Student: How does a binder hold on to a site of small alanines and a glycine, bordered by aromatic and polar side chains? The target is the phage gp6-like head-tail connector protein from Paremcibacter congregatus.

Target: MHLELVTAPVGLPAQVDELRDHLKISHMDEDGVLTTYLQAATAACECYLGRKLLAQQWRLTLNDWGDGIVTLPLSPVLSVDEVRVWRAGAFETLDPAMLLLDHASYEARLMSREGSVFPDPDRQMAGIEISFSAGFGANPNALPPDLRQGILLWVGALYDPESPAMAQGAALAERLWQPYRRMVL

Starting minibinder: MSKKFSAADEKKVRDLFRKEGFSEDAVEGLVKMSISRLELILDYLSSSPYYSAEFLRQVRAALEEAKR

Folding the sequences together gives this model.
Amino acid sequence: MHLELVTAPVGLPAQVDELRDHLKISHMDEDGVLTTYLQAATAACECYLGRKLLAQQWRLTLNDWGDGIVTLPLSPVLSVDEVRVWRAGAFETLDPAMLLLDHASYEARLMSREGSVFPDPDRQMAGIEISFSAGFGANPNALPPDLRQGILLWVGALYDPESPAMAQGAALAERLWQPYRRMVL
Amino acid sequence: MSKKFSAADEKKVRDLFRKEGFSEDAVEGLVKMSISRLELILDYLSSSPYYSAEFLRQVRAALEEAKR
Repeated sequence: MHLELVTAPVGLPAQVDELRDHLKISHMDEDGVLTTYLQAATAACECYLGRKLLAQQWRLTLNDWGDGIVTLPLSPVLSVDEVRVWRAGAFETLDPAMLLLDHASYEARLMSREGSVFPDPDRQMAGIEISFSAGFGANPNALPPDLRQGILLWVGALYDPESPAMAQGAALAERLWQPYRRMVL
Repeated sequence: MSKKFSAADEKKVRDLFRKEGFSEDAVEGLVKMSISRLELILDYLSSSPYYSAEFLRQVRAALEEAKR
């Protein structure tokens, strides 16, 4: 099993002007480093949640179908974009109509629709490629607002650690993020 | 402990940030941090799609050298 980022998310969950307002900064002289802080905070949020925030495309590579139910290893899953199987010396794209994506469980699962069977790959290694999109949506407005607010608080703790109010930001961020954390087991 | 860079180590790190495309205000803000805080930021940036793996590896190596 191999997982690879194919298309990075466009933009950030929170904007630099929102961060400036949060930090009470009235100038744009630090926008470069504030952008870096937002990037780090975005990664911290994704790490804490075990989930992806803005929509991004990934490719899962498998050697076989196992029991015929493929658990997608990222969440939330927005869509399965393409399934390719190595057949007769080339990847063959499967008909989307045979695909069933189940969002109802703790983890998204991909399986064949009743009456269909996934074809076996004609090679032992990396014969199955599943392209899928993960995240809450492409627009920052698709995110639950508490995730964005936590990102701003997290940056505050980094930006001004000597402020008692700002120093609490990482713990407050995690409290805001906690309801969205991916459930394991 | 808030260990800071020596002048030689700081220059090396500044040059790495500039080569990756960081703005001068970003370079200034990042190199003035303690080495441990910068390591924390870089650990998170390593899981983000915005920076090359070669850059992240080079900066981490420079931080390890500066900690000696």

Tutor: Such a largely helical surface offers shallow nonpolar patches and scattered hydrogen-bond partners. All structures and binding effects here are computed predictions, not laboratory measurements. Each mutation is made in the binder's template, the best design so far.

Student: What happens with leucine in place of Tyr44?

Tutor: The modelled interaction gets much weaker. Tyr44, in the binder's third helix, lies against the target's Ala40, Ala43, Ala44 and Trp154, whereas the mutant cannot be placed reliably. Leucine is hydrophobic, but probably too short to cover that patch.

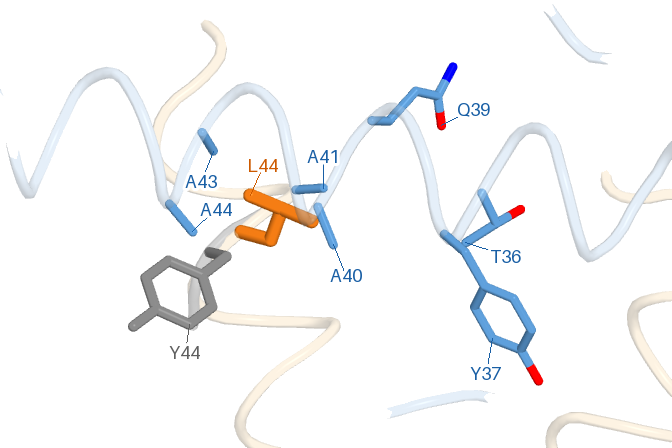
Leucine (orange) in place of Tyr44 (gray), overlaid on the template's pose near target Ala40, Ala43 and Ala44 (blue). Dashes in these pictures mark polar contacts in a single prediction; the discussion ignores those that don't recur across predictions.

Student: And asparagine in place of Tyr44?

Tutor: Again the modelled interaction is far weaker, with no dependable pose. Asparagine is small and polar, a poor match for alanine methyl groups. Both substitutions suggest that this patch favors a broad ring.

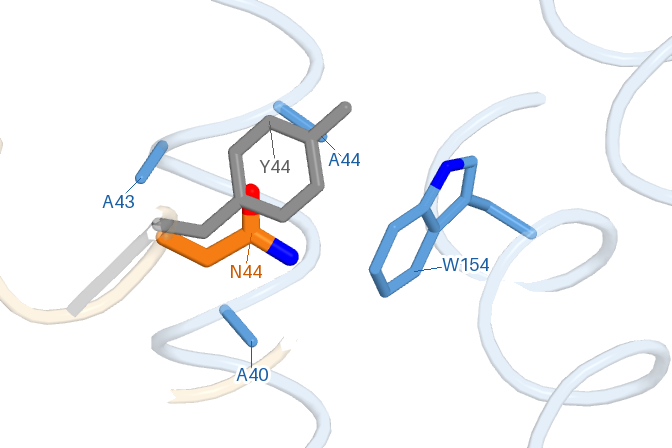
Asparagine in place of Tyr44, overlaid on the template's pose beside target Ala40, Ala43, Ala44 and Trp154.

Student: What about phenylalanine in place of Tyr50?

Tutor: That weakens the modelled interaction sharply. This loop tyrosine hydrogen-bonds to the target's Gly11 backbone and rests on its Leu12 and Gln39; the mutant's placement is uncertain. Only the hydroxyl is removed, so that group may help position the loop.

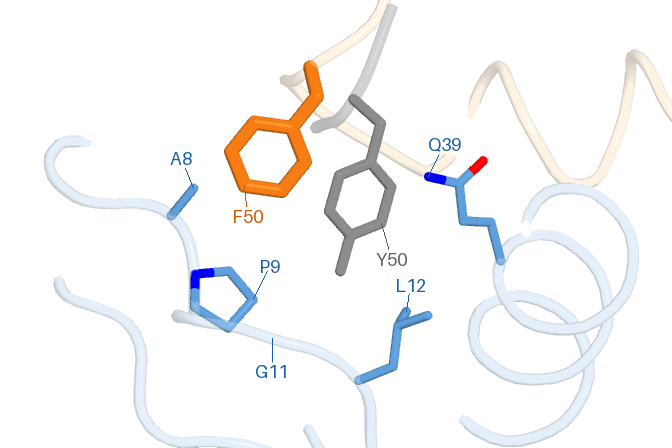
Phenylalanine in place of Tyr50, overlaid on the template's pose near target Gly11, Leu12 and Gln39.

Student: Threonine in place of Ala26?

Tutor: The modelled interaction becomes much weaker. Ala26, in the second helix, sits against the target's Gly32, where the missing side chain permits close approach. The mutant has no trustworthy pose, so its contacts cannot tell us why.

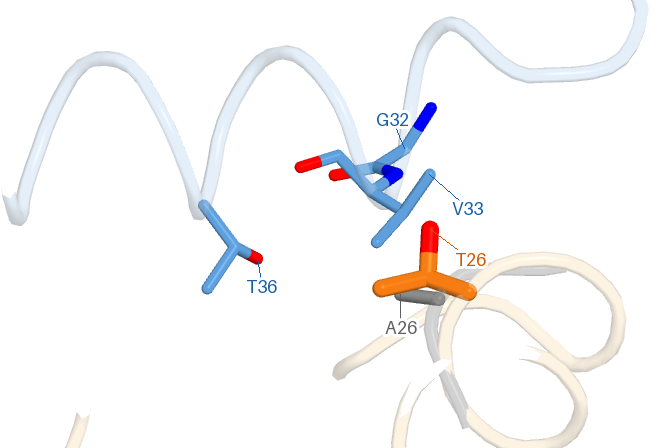
Threonine in place of Ala26, overlaid on the template's pose by target Gly32, Val33 and Thr36.

Student: How does leucine in place of Met33 fare?

Tutor: The modelled interaction is about unchanged. This loop methionine leans on the target's Tyr37, which branched leucine only grazes. Binder Asp25 and Tyr50 also lose backbone hydrogen bonds to target Val33 and Gly11, so neither bond seems essential. Met33 stays.

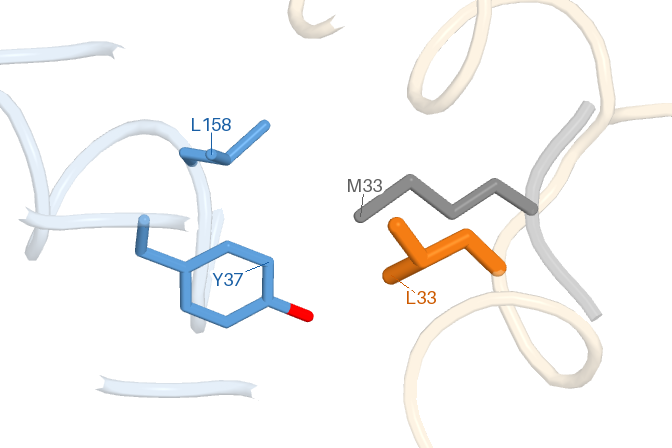
Leucine in place of Met33, with target Tyr37 and Leu158.

Student: Histidine in place of Leu45?

Tutor: A far weaker modelled interaction results. Leu45, in the third helix, nestles against the target's Gln39 and Ala40, while the mutant finds no convincing arrangement. A polar imidazole probably suits that spot less than a hydrocarbon does.

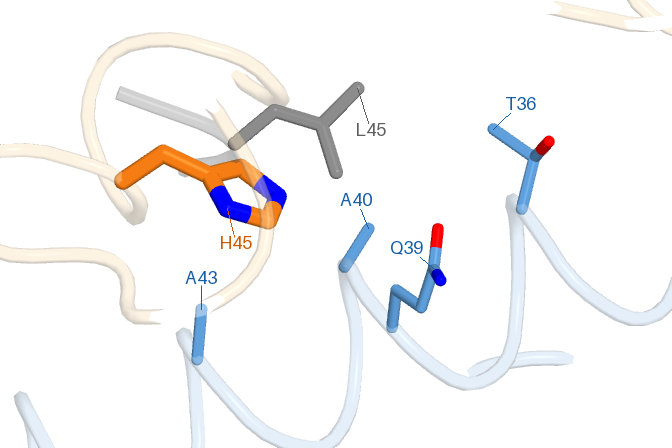
Histidine in place of Leu45, near target Thr36, Gln39, Ala40 and Ala43.

Student: What does leucine in place of Ser47 do?

Tutor: The modelled interaction gets stronger. Ser47, in the third helix, only brushes the target's Ala43; leucine reaches its Cys47, and binder Leu40 now meets target Leu158. The added nonpolar contact plausibly outweighs losses at binder Asp25, Arg37 and Pro49. This mutant becomes the template.

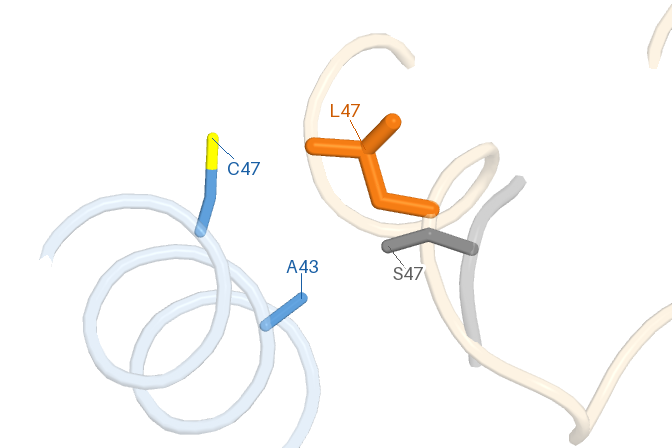
Leucine in place of Ser47, with target Ala43 and Cys47.

Student: Threonine in place of Tyr51?

Tutor: It weakens the modelled interaction. The loop tyrosine both touches and hydrogen-bonds to the target's Gln39, whereas threonine makes no lasting contact. It keeps a hydroxyl but apparently lacks the reach. Binder Leu40 also leaves target Leu158.

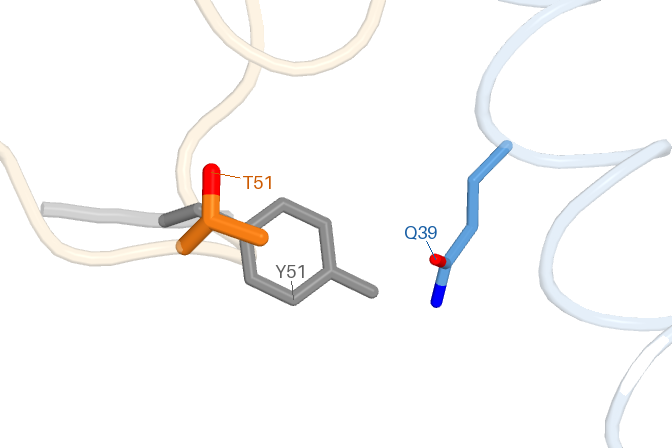
Threonine in place of Tyr51, with target Gln39.

Student: And asparagine in place of Phe22?

Tutor: The modelled interaction gets weaker. Either loop residue merely skims the target's Thr36, but binder Leu40 loses target Leu158, and binder Tyr51 loses its hydrogen bond to target Gln39. Perhaps the phenyl ring supports the binder's own fold.

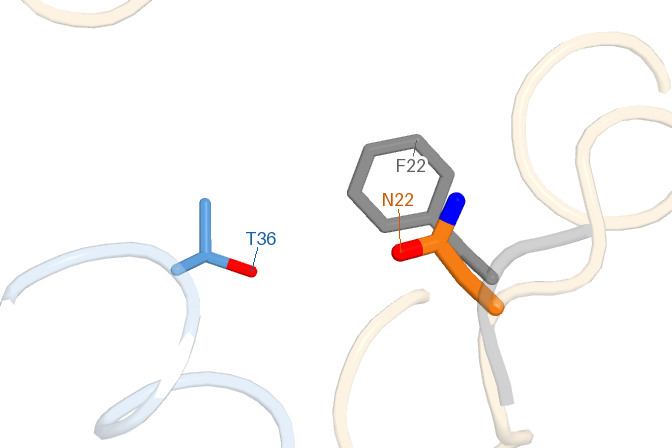
Asparagine in place of Phe22, with target Thr36.

Student: What about lysine in place of Arg37?

Tutor: That strengthens the modelled interaction. In the template, this third-helix arginine makes only glancing contacts. Lysine hydrogen-bonds to the target's Tyr37 and Leu158 backbone, and lies against Leu158 too. The charge is the same, so its compact amino tip probably fits better. Lys37 joins Leu47 in the template.

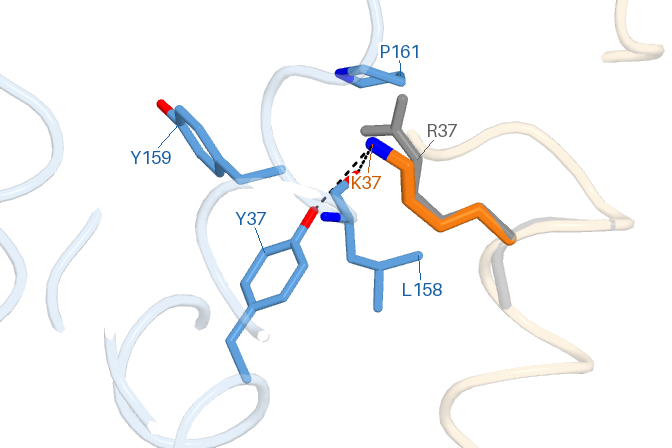
Lysine in place of Arg37, among target Tyr37, Leu158, Tyr159 and Pro161.

Student: Alanine in place of Lys19?

Tutor: The modelled interaction weakens, although neither residue at this first-helix position keeps contact with the target. Despite gains elsewhere, binder Asp25 loses its hydrogen bond to target Gly32, and binder Tyr44 leaves target Ala43. The contacts do not explain this distant effect.

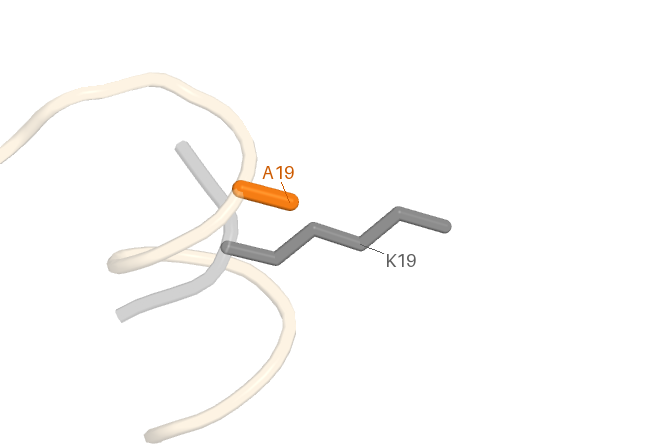
Alanine in place of Lys19, with no target residue close enough to draw.

Student: How does leucine in place of Met33 fare on this template?

Tutor: Here the modelled interaction gets weaker. Leucine scarcely reaches the target's Val33 and Tyr37, and binder Lys37 loses its hydrogen bond to that tyrosine. The swap may cost more now because the earlier template had no such bond to lose.

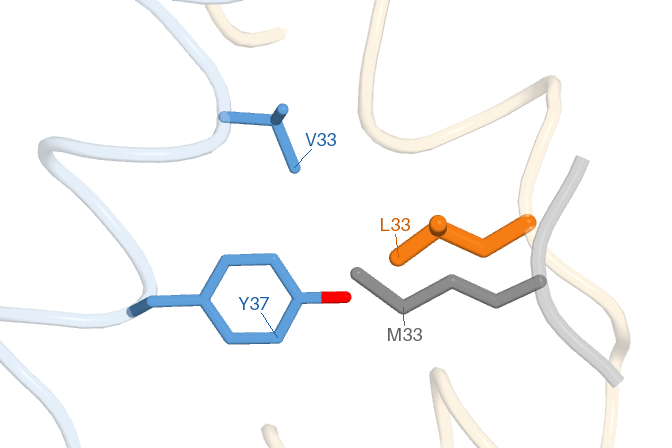
Leucine in place of Met33, with target Val33 and Tyr37.

Student: And threonine in place of Ala26 on this template?

Tutor: The modelled interaction holds roughly steady. Threonine touches the target's Val33 as well as Gly32, while binder Asp25 loses its hydrogen bond to Gly32. Threonine can evidently fit, so its earlier effect seems to depend on the surrounding design. Ala26 stays.

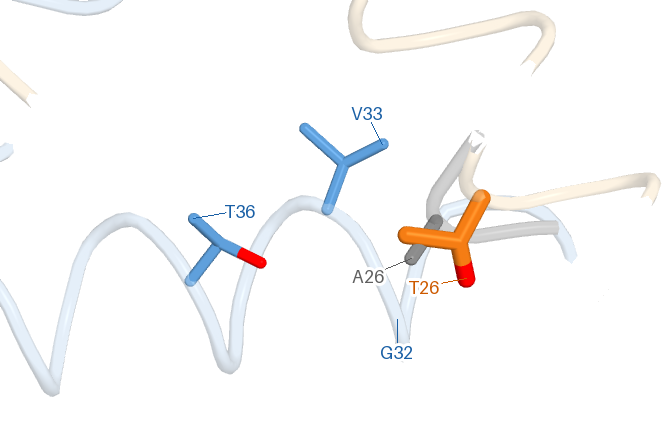
Threonine in place of Ala26, with target Gly32, Val33 and Thr36.

Student: Valine in place of Ile35?

Tutor: There is little change in the modelled interaction. Neither residue at this third-helix position engages the target steadily, and both are branched and nonpolar, which may explain the tolerance. The binder's loop contacts around Tyr50 rearrange, and Ile35 is kept.

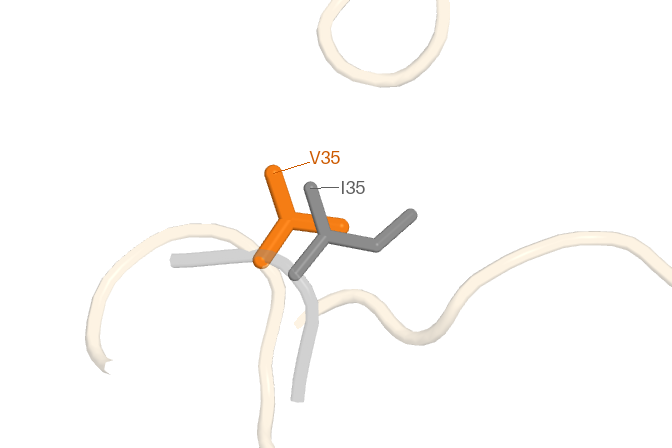
Valine in place of Ile35, with no target residue near enough to show.

Student: Glutamate in place of Ala26?

Tutor: The modelled interaction becomes weaker. Glutamate still touches the target's Gly32 and adds a hydrogen bond to its Thr36, but binder Asp25 and Lys37 lose theirs to target Gly32 and Tyr37. A long, charged side chain may shift the binder, though similar shifts accompany alanine in place of Lys19.

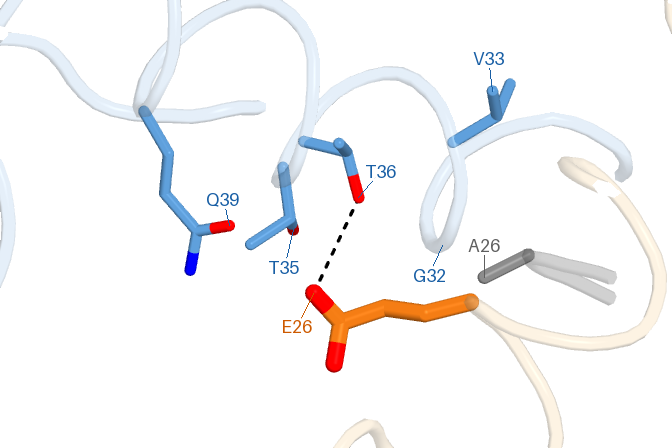
Glutamate in place of Ala26, near target Gly32, Val33, Thr36 and Gln39.

Student: Which design is best overall?

Tutor: The one with leucine in place of Ser47 and lysine in place of Arg37. Its modelled interaction is far stronger than the starting design's, and its interface is confidently predicted.

Final design: MSKKFSAADEKKVRDLFRKEGFSEDAVEGLVKMSISKLELILDYLSLSPYYSAEFLRQVRAALEEAKR

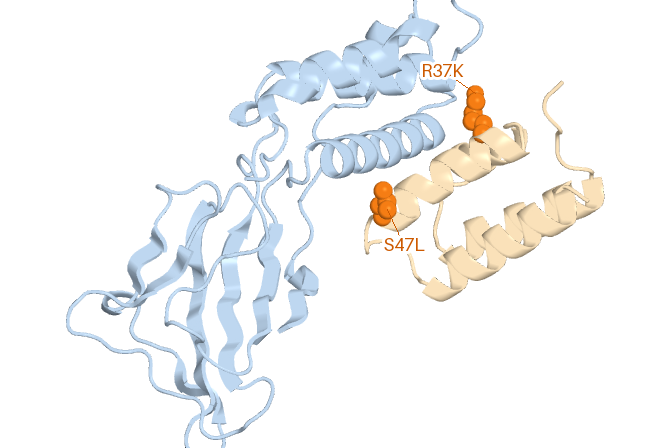
The final complex, with the target pale blue, the binder pale orange and the mutated side chains as orange spheres.

Student: So what does this target want from a binder?

Tutor: The predictions favor a nonpolar helical face: a broad ring at binder position 44 over the target's alanines and Trp154, leucines at 45 and 47, and Leu40 and Ile41 against target Leu158. Around it, they favor binder Lys37 and Met33 meeting target Tyr37, Tyr51 reaching target Gln39, tyrosine at 50 and alanine at 26.

They disfavor smaller side chains at binder positions 44 and 51, histidine at 45, phenylalanine at 50 and glutamate at 26. Binder Lys19 and Phe22 also appear worth keeping, despite having little or no contact with the target.